The target was 3-dehydroquinate dehydratase from Liliopsida.

Target sequence: MAGRNNSTLLCVSLVAKTVEEMLIDMGRAKAAGADVVEIRLDNLAAFSPRQDLERLLRDRPLPALVTYRPKWEGGEYEGDDVKRLDALRLAMEMGADYVDVELKVAPEFANSIAGEKPEKFKLIVSSHNYESTPSMEVLGDLVASIQVAGADIVKIVTTAVNITDVARMFQVMVHCQVSC

Starting binder sequence: MKKLKKLKPEDFLIALKRIKQYPHILVVAIKEGDTVHVVFYDDDGEILMRVTYDDDGNLDIEF

Backbone model:
């Protein structure tokens, strides 16, 4: 992901059920050579946004990506989407290095933080297709849509079932330009 | 752990053929500007391969 040298990046996802366990796992991720930790808020059994984000972010040993993934995009969160997006905005306000927001809601989210986005903060806009890898044309349109939605970082997750699916993903990511 | 090398097309095909043995691969692709990272996972969530293409045009592949 976004690293200081851009030579090799390792992001470790933290999926613990408690804040205490996530904090321990951050230390383990750093010791194992991770460059970024992804805090999956949707995996917490109980979440008090301001209190828990303060604990998670204050003493983080690595740059932190905060993600609050809804069920409809492959995560665990089933609640009110306004509250979910408010928590992501709060994470940004409290100093998270990255926030991951799904393409479906990214234009709304990016607009809501316009003018308030910290200089070093970067918005990841993501799209997940756990069933297949689309055609080159669909993938190119997807990258363009994510960029137009306000992404600083494009994230696309697909399932490949053959070597040409793999090649297609790499080709699109390397060669796709902003104006598709 | 930094691997700064320029791979020819045949080197890339060899890497792809190694992962061909897996029936389903989760592909996580990340792009910031001209920098691209792609990570490939098996069904158990284990990393099969990582590919980095940096903004200098260097391609690095790790298994």
């Amino acid at each position: 992901m976004a690293g200081r040298n851009n030579s090799t990046l390792l992001c470790v996802s933290l999926v613990a059920k408690t804040v205490e366990e996530m904090l321990i796992d951050m230390g383990r991720a750093k010791a194992a050579g991770a460059d970024v930790v992804e805090i999956r808020l949707d995996n917490l059994a109980a979440f008090s946004p301001r209190q828990d984000l303060e604990r998670l972010l204050r003493d983080r040993p690595l740059p932190a990506l905060v993600t609050y993934r809804p069920k409809w995009e492959g995560g665990e969160y089933e609640g009110d989407d306004v509250k979910r997006l408010d928590a992501l905005r709060l994470a940004m306000e409290m100093g998270a290095d990255y926030v991951d927001v799904e393409l479906k809601v990214a234009p709304e989210f990016a607009n809501s933080i316009a003018g308030e986005k910290p200089e070093k903060f970067k918005l990841i806009v993501s799209s997940h297709n756990y069933e297949s890898t689309p055609s080159m044309e669909v993938l190119g349109d997807l990258v363009a849509s994510i960029q137009v939605a306000g992404a600083d970082i494009v994230k696309i997750v697909t399932t490949a079932v053959n070597i040409t699916d793999v090649a297609r993903m790499f080709q699109v990511m390397v060669h796709c330009q902003v104006s598709c | 752990m930094k691997k700064l090398k320029k791979l020819k097309p045949e080197d890339f095909l060899i890497a792809l053929k190694r992962i061909k043995q897996y029936p389903h691969i989760l592909v996580v692709a990340i792009k910031e500007g001209d920098t691209v990272h792609v990570v490939f996972y098996d069904d158990d969530g284990e990393i099969l391969m990582r590919v980095t293409y940096d903004d200098d045009g260097n391609l690095d592949i790790e298994f």

All structures and binding effects were predicted from computer-generated models, not measured.

## Design 1

I19W/V27F/A29L/K31V changed helical I19, which contacted target V166, and three residues of binder strand 2, which paired with the target backbone. V27 also touched target M169, while A29 and K31 touched target M173. The edits appeared highly unfavorable to predicted binding. Backbone pairing survived, but the binder shifted, W19 had no lasting contact, and positions 29 and 31 lost target M173. The larger F27 and L29 may have crowded the interface.

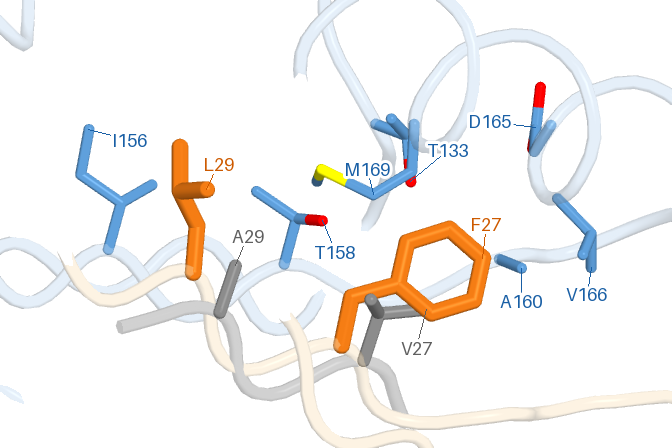
V27F and A29L near target I156, V166 and M169, with old side chains gray, new ones orange and target residues blue. Only one of the repeated predictions is pictured each time, with dashes for its possible hydrogen bonds; the text goes by what most predictions agree on, which may be fewer bonds.

## Design 2

K20A/H24K replaced two loop residues: K20 had no persistent target contact, and H24 grazed target T159, A160 and V161. This design was predicted to bind more tightly and became the parent sequence. A20 met target I163, and K24 lay against target T159. A methyl group plausibly suited the nonpolar isoleucine better than lysine had, although neither edit was tested alone.

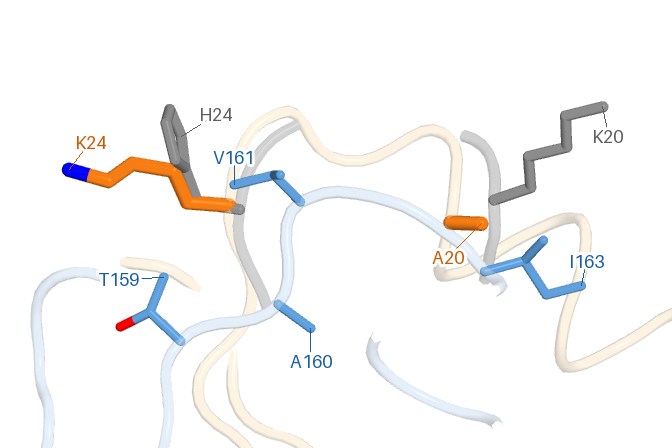
H24K and K20A with target T159, A160, V161 and I163.

## Design 3

K31L/D34K replaced K31, hydrogen-bonded to the backbone of target M173, and loop residue D34, which made no regular contact. The predicted verdict was an equivalent binder, and the parent sequence was kept. L31 contacted target V154, C176 and Q177, while K34 formed hydrogen bonds with target Q177 and C180. These gains may have offset the loss of the K31 side-chain bond and of the salt bridge from binder E32 to target K122.

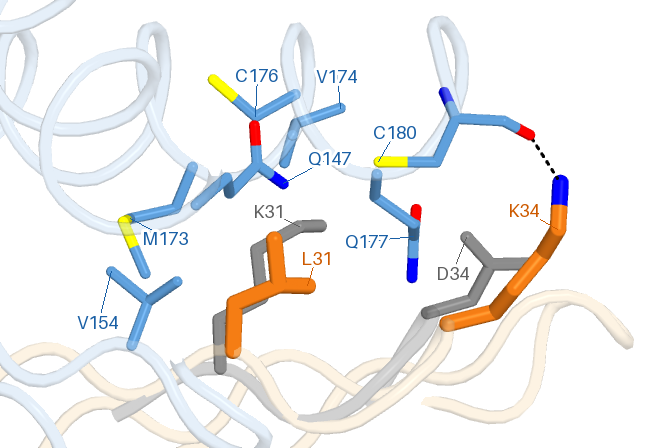
K31L and D34K with target V154, M173, C176, Q177 and C180.

## Design 4

K24V/E32Y/H37L/V51F altered that salt bridge, along with the contacts of K24, H37 and V51 with target T159, L9 and F170, respectively. This form was predicted to grip the target less tightly and was dropped. Y32 hydrogen-bonded to target K122 but could not pair charges with it, which may have contributed. V24 and L37 made only glancing contacts, and F51 reached no new partner.

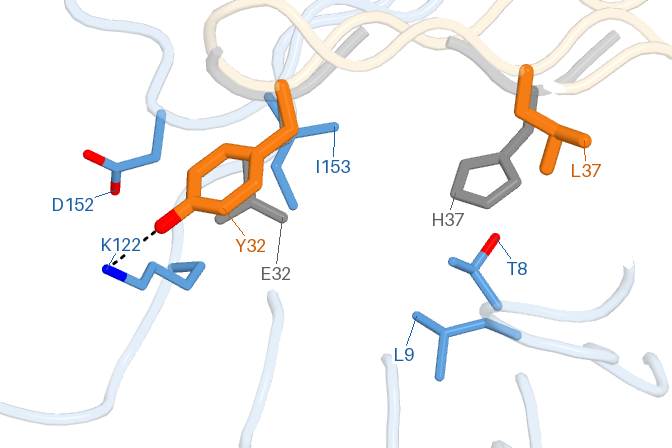
E32Y and H37L with target T8, L9, K122, D152 and I153.

## Design 5

I25G/I30T/E32R/E62N changed I25, backbone-bonded to target A160; I30, against target K155; E32, paired with target K122; and E62, beside target T8. The combination seemed unfavorable to modelled binding and was discarded. G25 and T30 retained their partners, but R32 lost the salt bridge and N62 disengaged. Placing a positive charge near a lysine, or a flexible glycine in the pairing strand, could each have been costly.

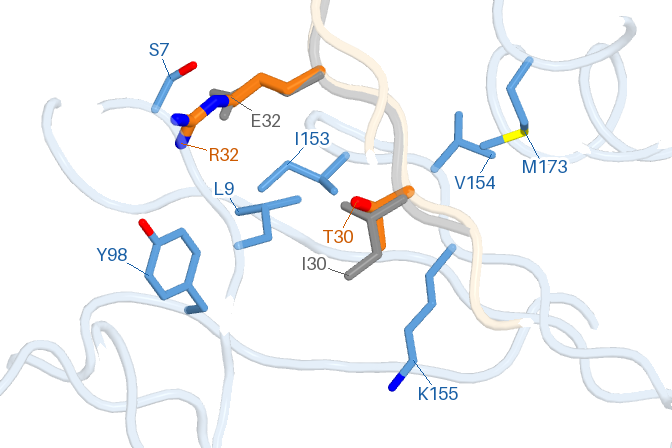
E32R and I30T with target I153, V154 and K155.

## Design 6

I25M/K31R/V38E/R50H changed the backbone-paired I25 and K31, together with V38 and R50, which touched target F170 and T8. Predicted binding was indistinguishable from that of the parent sequence, which was retained. M25 preserved the pairing, R31 hydrogen-bonded to the backbone of target M173 and C176, and E38 to that of target F170. These bonds may have compensated for a charge beside a nonpolar patch and for the fainter contact of H50.

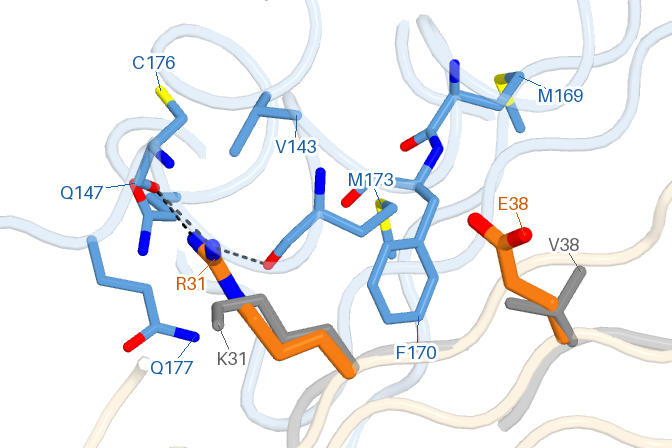
K31R and V38E with target F170, M173, C176 and Q177.

## Design 7

I25R/K31R placed arginines near both ends of strand 2, where I25 paired with target A160 and K31 bonded to target V154 and M173. The model indicated a severely impaired binder, which was rejected. Both backbone pairings persisted, while R31 left target M173 for C176 and Q177. Since design 6 had tolerated K31R, I25R was the likelier cause, although its contacts did not reveal why.

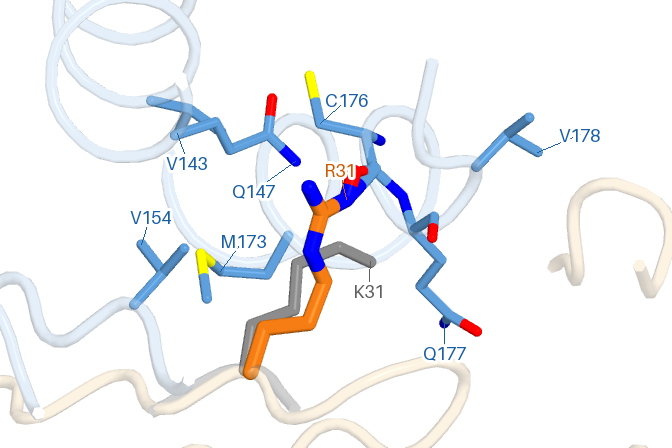
K31R with target V154, M173, C176 and Q177.

## Design 8

L26H/D60N replaced L26, which rested against target Y130 and V157, and D60, which hydrogen-bonded to target S7. This form was expected to hold the target less tightly and was set aside. H26 lost both partners and only brushed target T158 and T159, while N60 lost the hydrogen bond. The aromatic and aliphatic target pair probably suited leucine better than a polar ring.

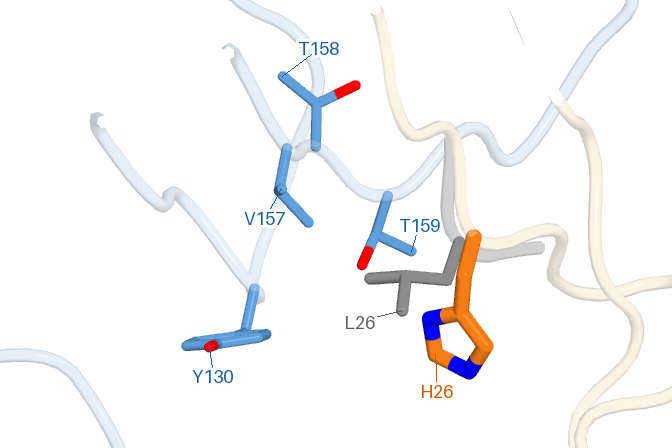
L26H with target Y130, V157, T158 and T159.

## Design 9

K17Q/I30L/D34K/V38M changed helical K17, which skimmed target I163; the unengaged D34; and strand residues I30 and V38, which touched target K155 and F170. The edits appeared favorable to predicted binding, and all four entered the parent sequence. L30 additionally reached target I153, and M38 reached target M169, whereas Q17 and K34 stayed peripheral. The broader nonpolar coverage was a plausible explanation, though no edit was isolated.

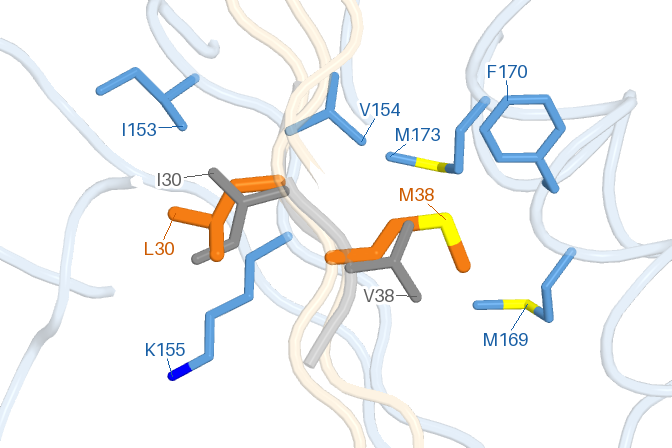
I30L and V38M with target I153, K155, M169 and F170.

## Design 10

A29H/L30W enlarged adjacent strand residues, A29 facing target M173 and L30 facing target I153 and K155. Predicted binding was far looser, so the parent sequence stood. H29 contacted target I156, M169, V172 and M173, and W30 gained no partners. The binder moved, and K31 lost its hydrogen bond to target M173. Both designs that enlarged A29 had shifted the binder, suggesting little room at this position.

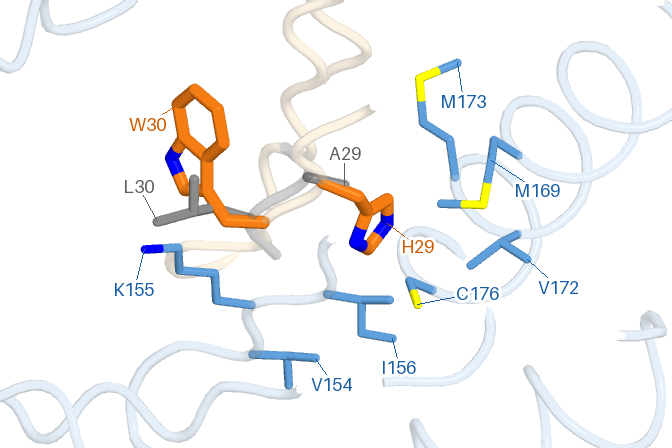
A29H and L30W with target K155, I156, M169, V172 and M173.

## Design 11

L16Q/R50Q/Y53V/E62D changed L16, against target I163; Y53, against target F170 and V174; and R50 and E62, near target T8. The binder was computed to be equivalent and was not adopted. Contacts thinned at all four positions, with V53 retaining only target F170. Binder I19 and V51 picked up target I163 and F170, respectively, perhaps making up the difference.

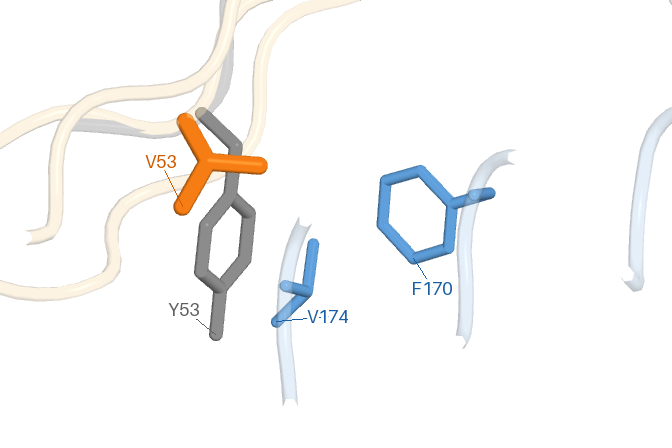
Y53V with target F170 and V174.

## Design 12

L26N/M38V replaced L26, against target Y130 and V157, and reverted M38, which spanned target M169 and F170. This form was predicted to grip much less tightly and was abandoned. N26 lost both leucine contacts, as H26 had, and V38 kept only target F170. Valine had occupied position 38 in earlier parent sequences, so the size of the loss pointed toward the polar residue at 26, although the reversion may have contributed.

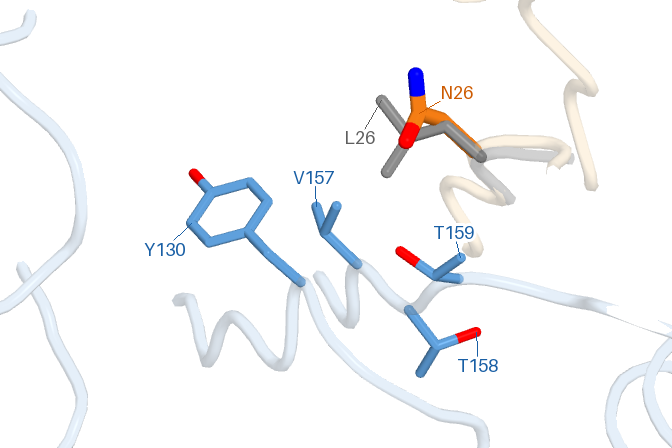
L26N with target Y130, V157, T158 and T159.

## Design 13

F40L/D60W replaced F40 in strand 3, which contacted target V166, and D60 in strand 5, now only loosely near target N6, S7 and T8. The pair seemed favorable to computed binding and was carried forward. L40 kept target V166, and W60 merely grazed target T8. Binder L13 gained target I163, and L16 gained target V166 and A167. The smaller L40 may have let the binder helix settle closer, but the tryptophan's contribution was unresolved.

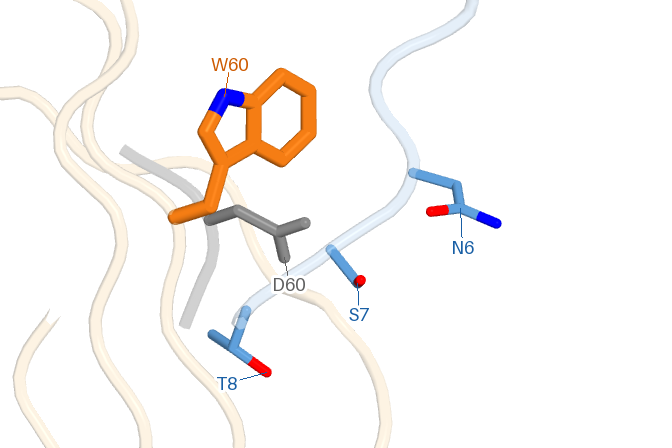
D60W with target N6, S7 and T8.

## Design 14

L4I/V36I/L40H/R50K changed L4, beside target N6 and S7; V36, against target M173 and V174; L40, against target V166; and R50, against target T8 and L10. The design was predicted to be looser than the parent sequence and was not kept. I4 disengaged and K50 lost target L10, while I36 and H40 held their partners. Binder F12, L13 and L16 each lost a contact, possibly because polar H40 disturbed the nonpolar cluster around target V166.

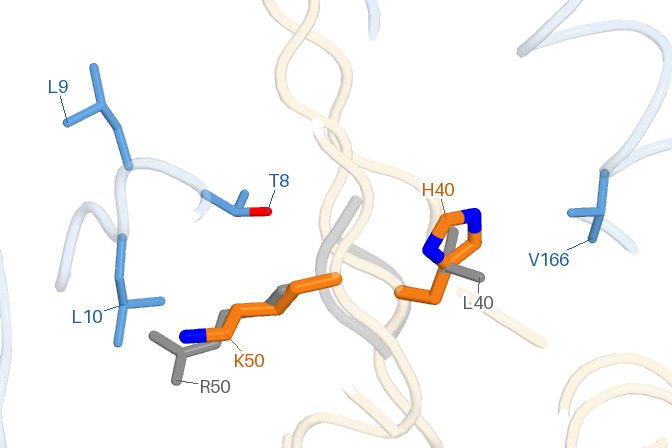
R50K and L40H with target T8, L10 and V166.

## Design 15

L4E/I25R introduced charges at L4, next to target N6 and S7, and at I25, whose side chain now touched target V166. The prediction was a greatly impaired binder, leaving the parent sequence unchanged. E4 made no sustained contact, and R25 kept its backbone bond but exchanged target V166 for N162. Together with design 7, this suggested that arginine was poorly accommodated beside this nonpolar surface.

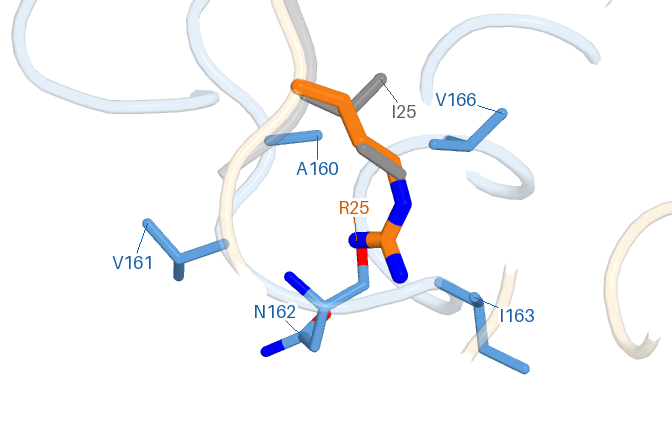
I25R with target A160, N162 and V166.

## Design 16

I25L/V27A/I47S/R50Y changed I25 and V27, which touched target V166 and M169; loop residue I47, marginally near target L10; and R50, against target T8 and L10. This form was modelled as gripping less tightly and was not retained. Y50 preserved both contacts, but S47 disengaged, and L25 and A27 kept only their backbone bonds. Reduced nonpolar packing, which extended to the binder helix, was a likely reason.

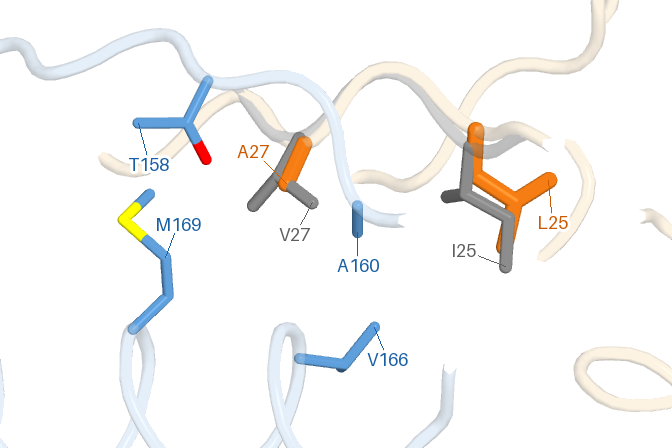
V27A and I25L with target T158, A160, V166 and M169.

## Resulting binder

Design 13 was the best overall, carrying K17Q/K20A/H24K/I30L/D34K/V38M/F40L/D60W. It was predicted to bind far better than the starting binder, with a confidently modelled interface.

Final binder sequence: MKKLKKLKPEDFLIALQRIAQYPKILVVALKEGKTVHMVLYDDDGEILMRVTYDDDGNLWIEF

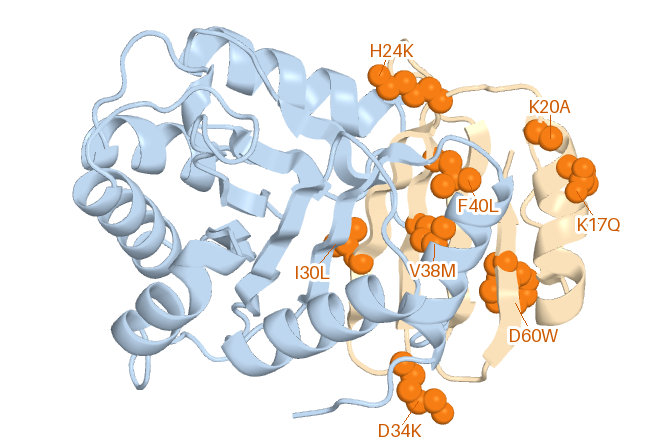
The final complex, with the target pale blue, the binder pale orange and side chains differing from the start as orange spheres.

## What the predictions favored

The interface centered on a binder strand whose residues 25, 27, 29 and 31 paired with the backbone of target A160, T158, I156 and V154. Pairing persisted even in poor designs, so side-chain fit appeared decisive. The predictions favored isoleucine at 25, with methionine apparently tolerated, valine at 27 and a small alanine at 29. They also favored leucine at 26 against target Y130 and V157, leucine at 30 against target I153 and K155, and glutamate at 32 opposite target K122. Position 31 was more permissive.

The nonpolar target helix bearing I163, V166, M169, F170, M173 and V174 was best covered by hydrophobic residues, including binder F12, L13, L16, A20, V36, M38 and L40. Although the edits were always tested in groups, the predictions argued most strongly against arginine at 25, polar residues at 26 and bulk at 29, and more tentatively against losing the negative charge at 32.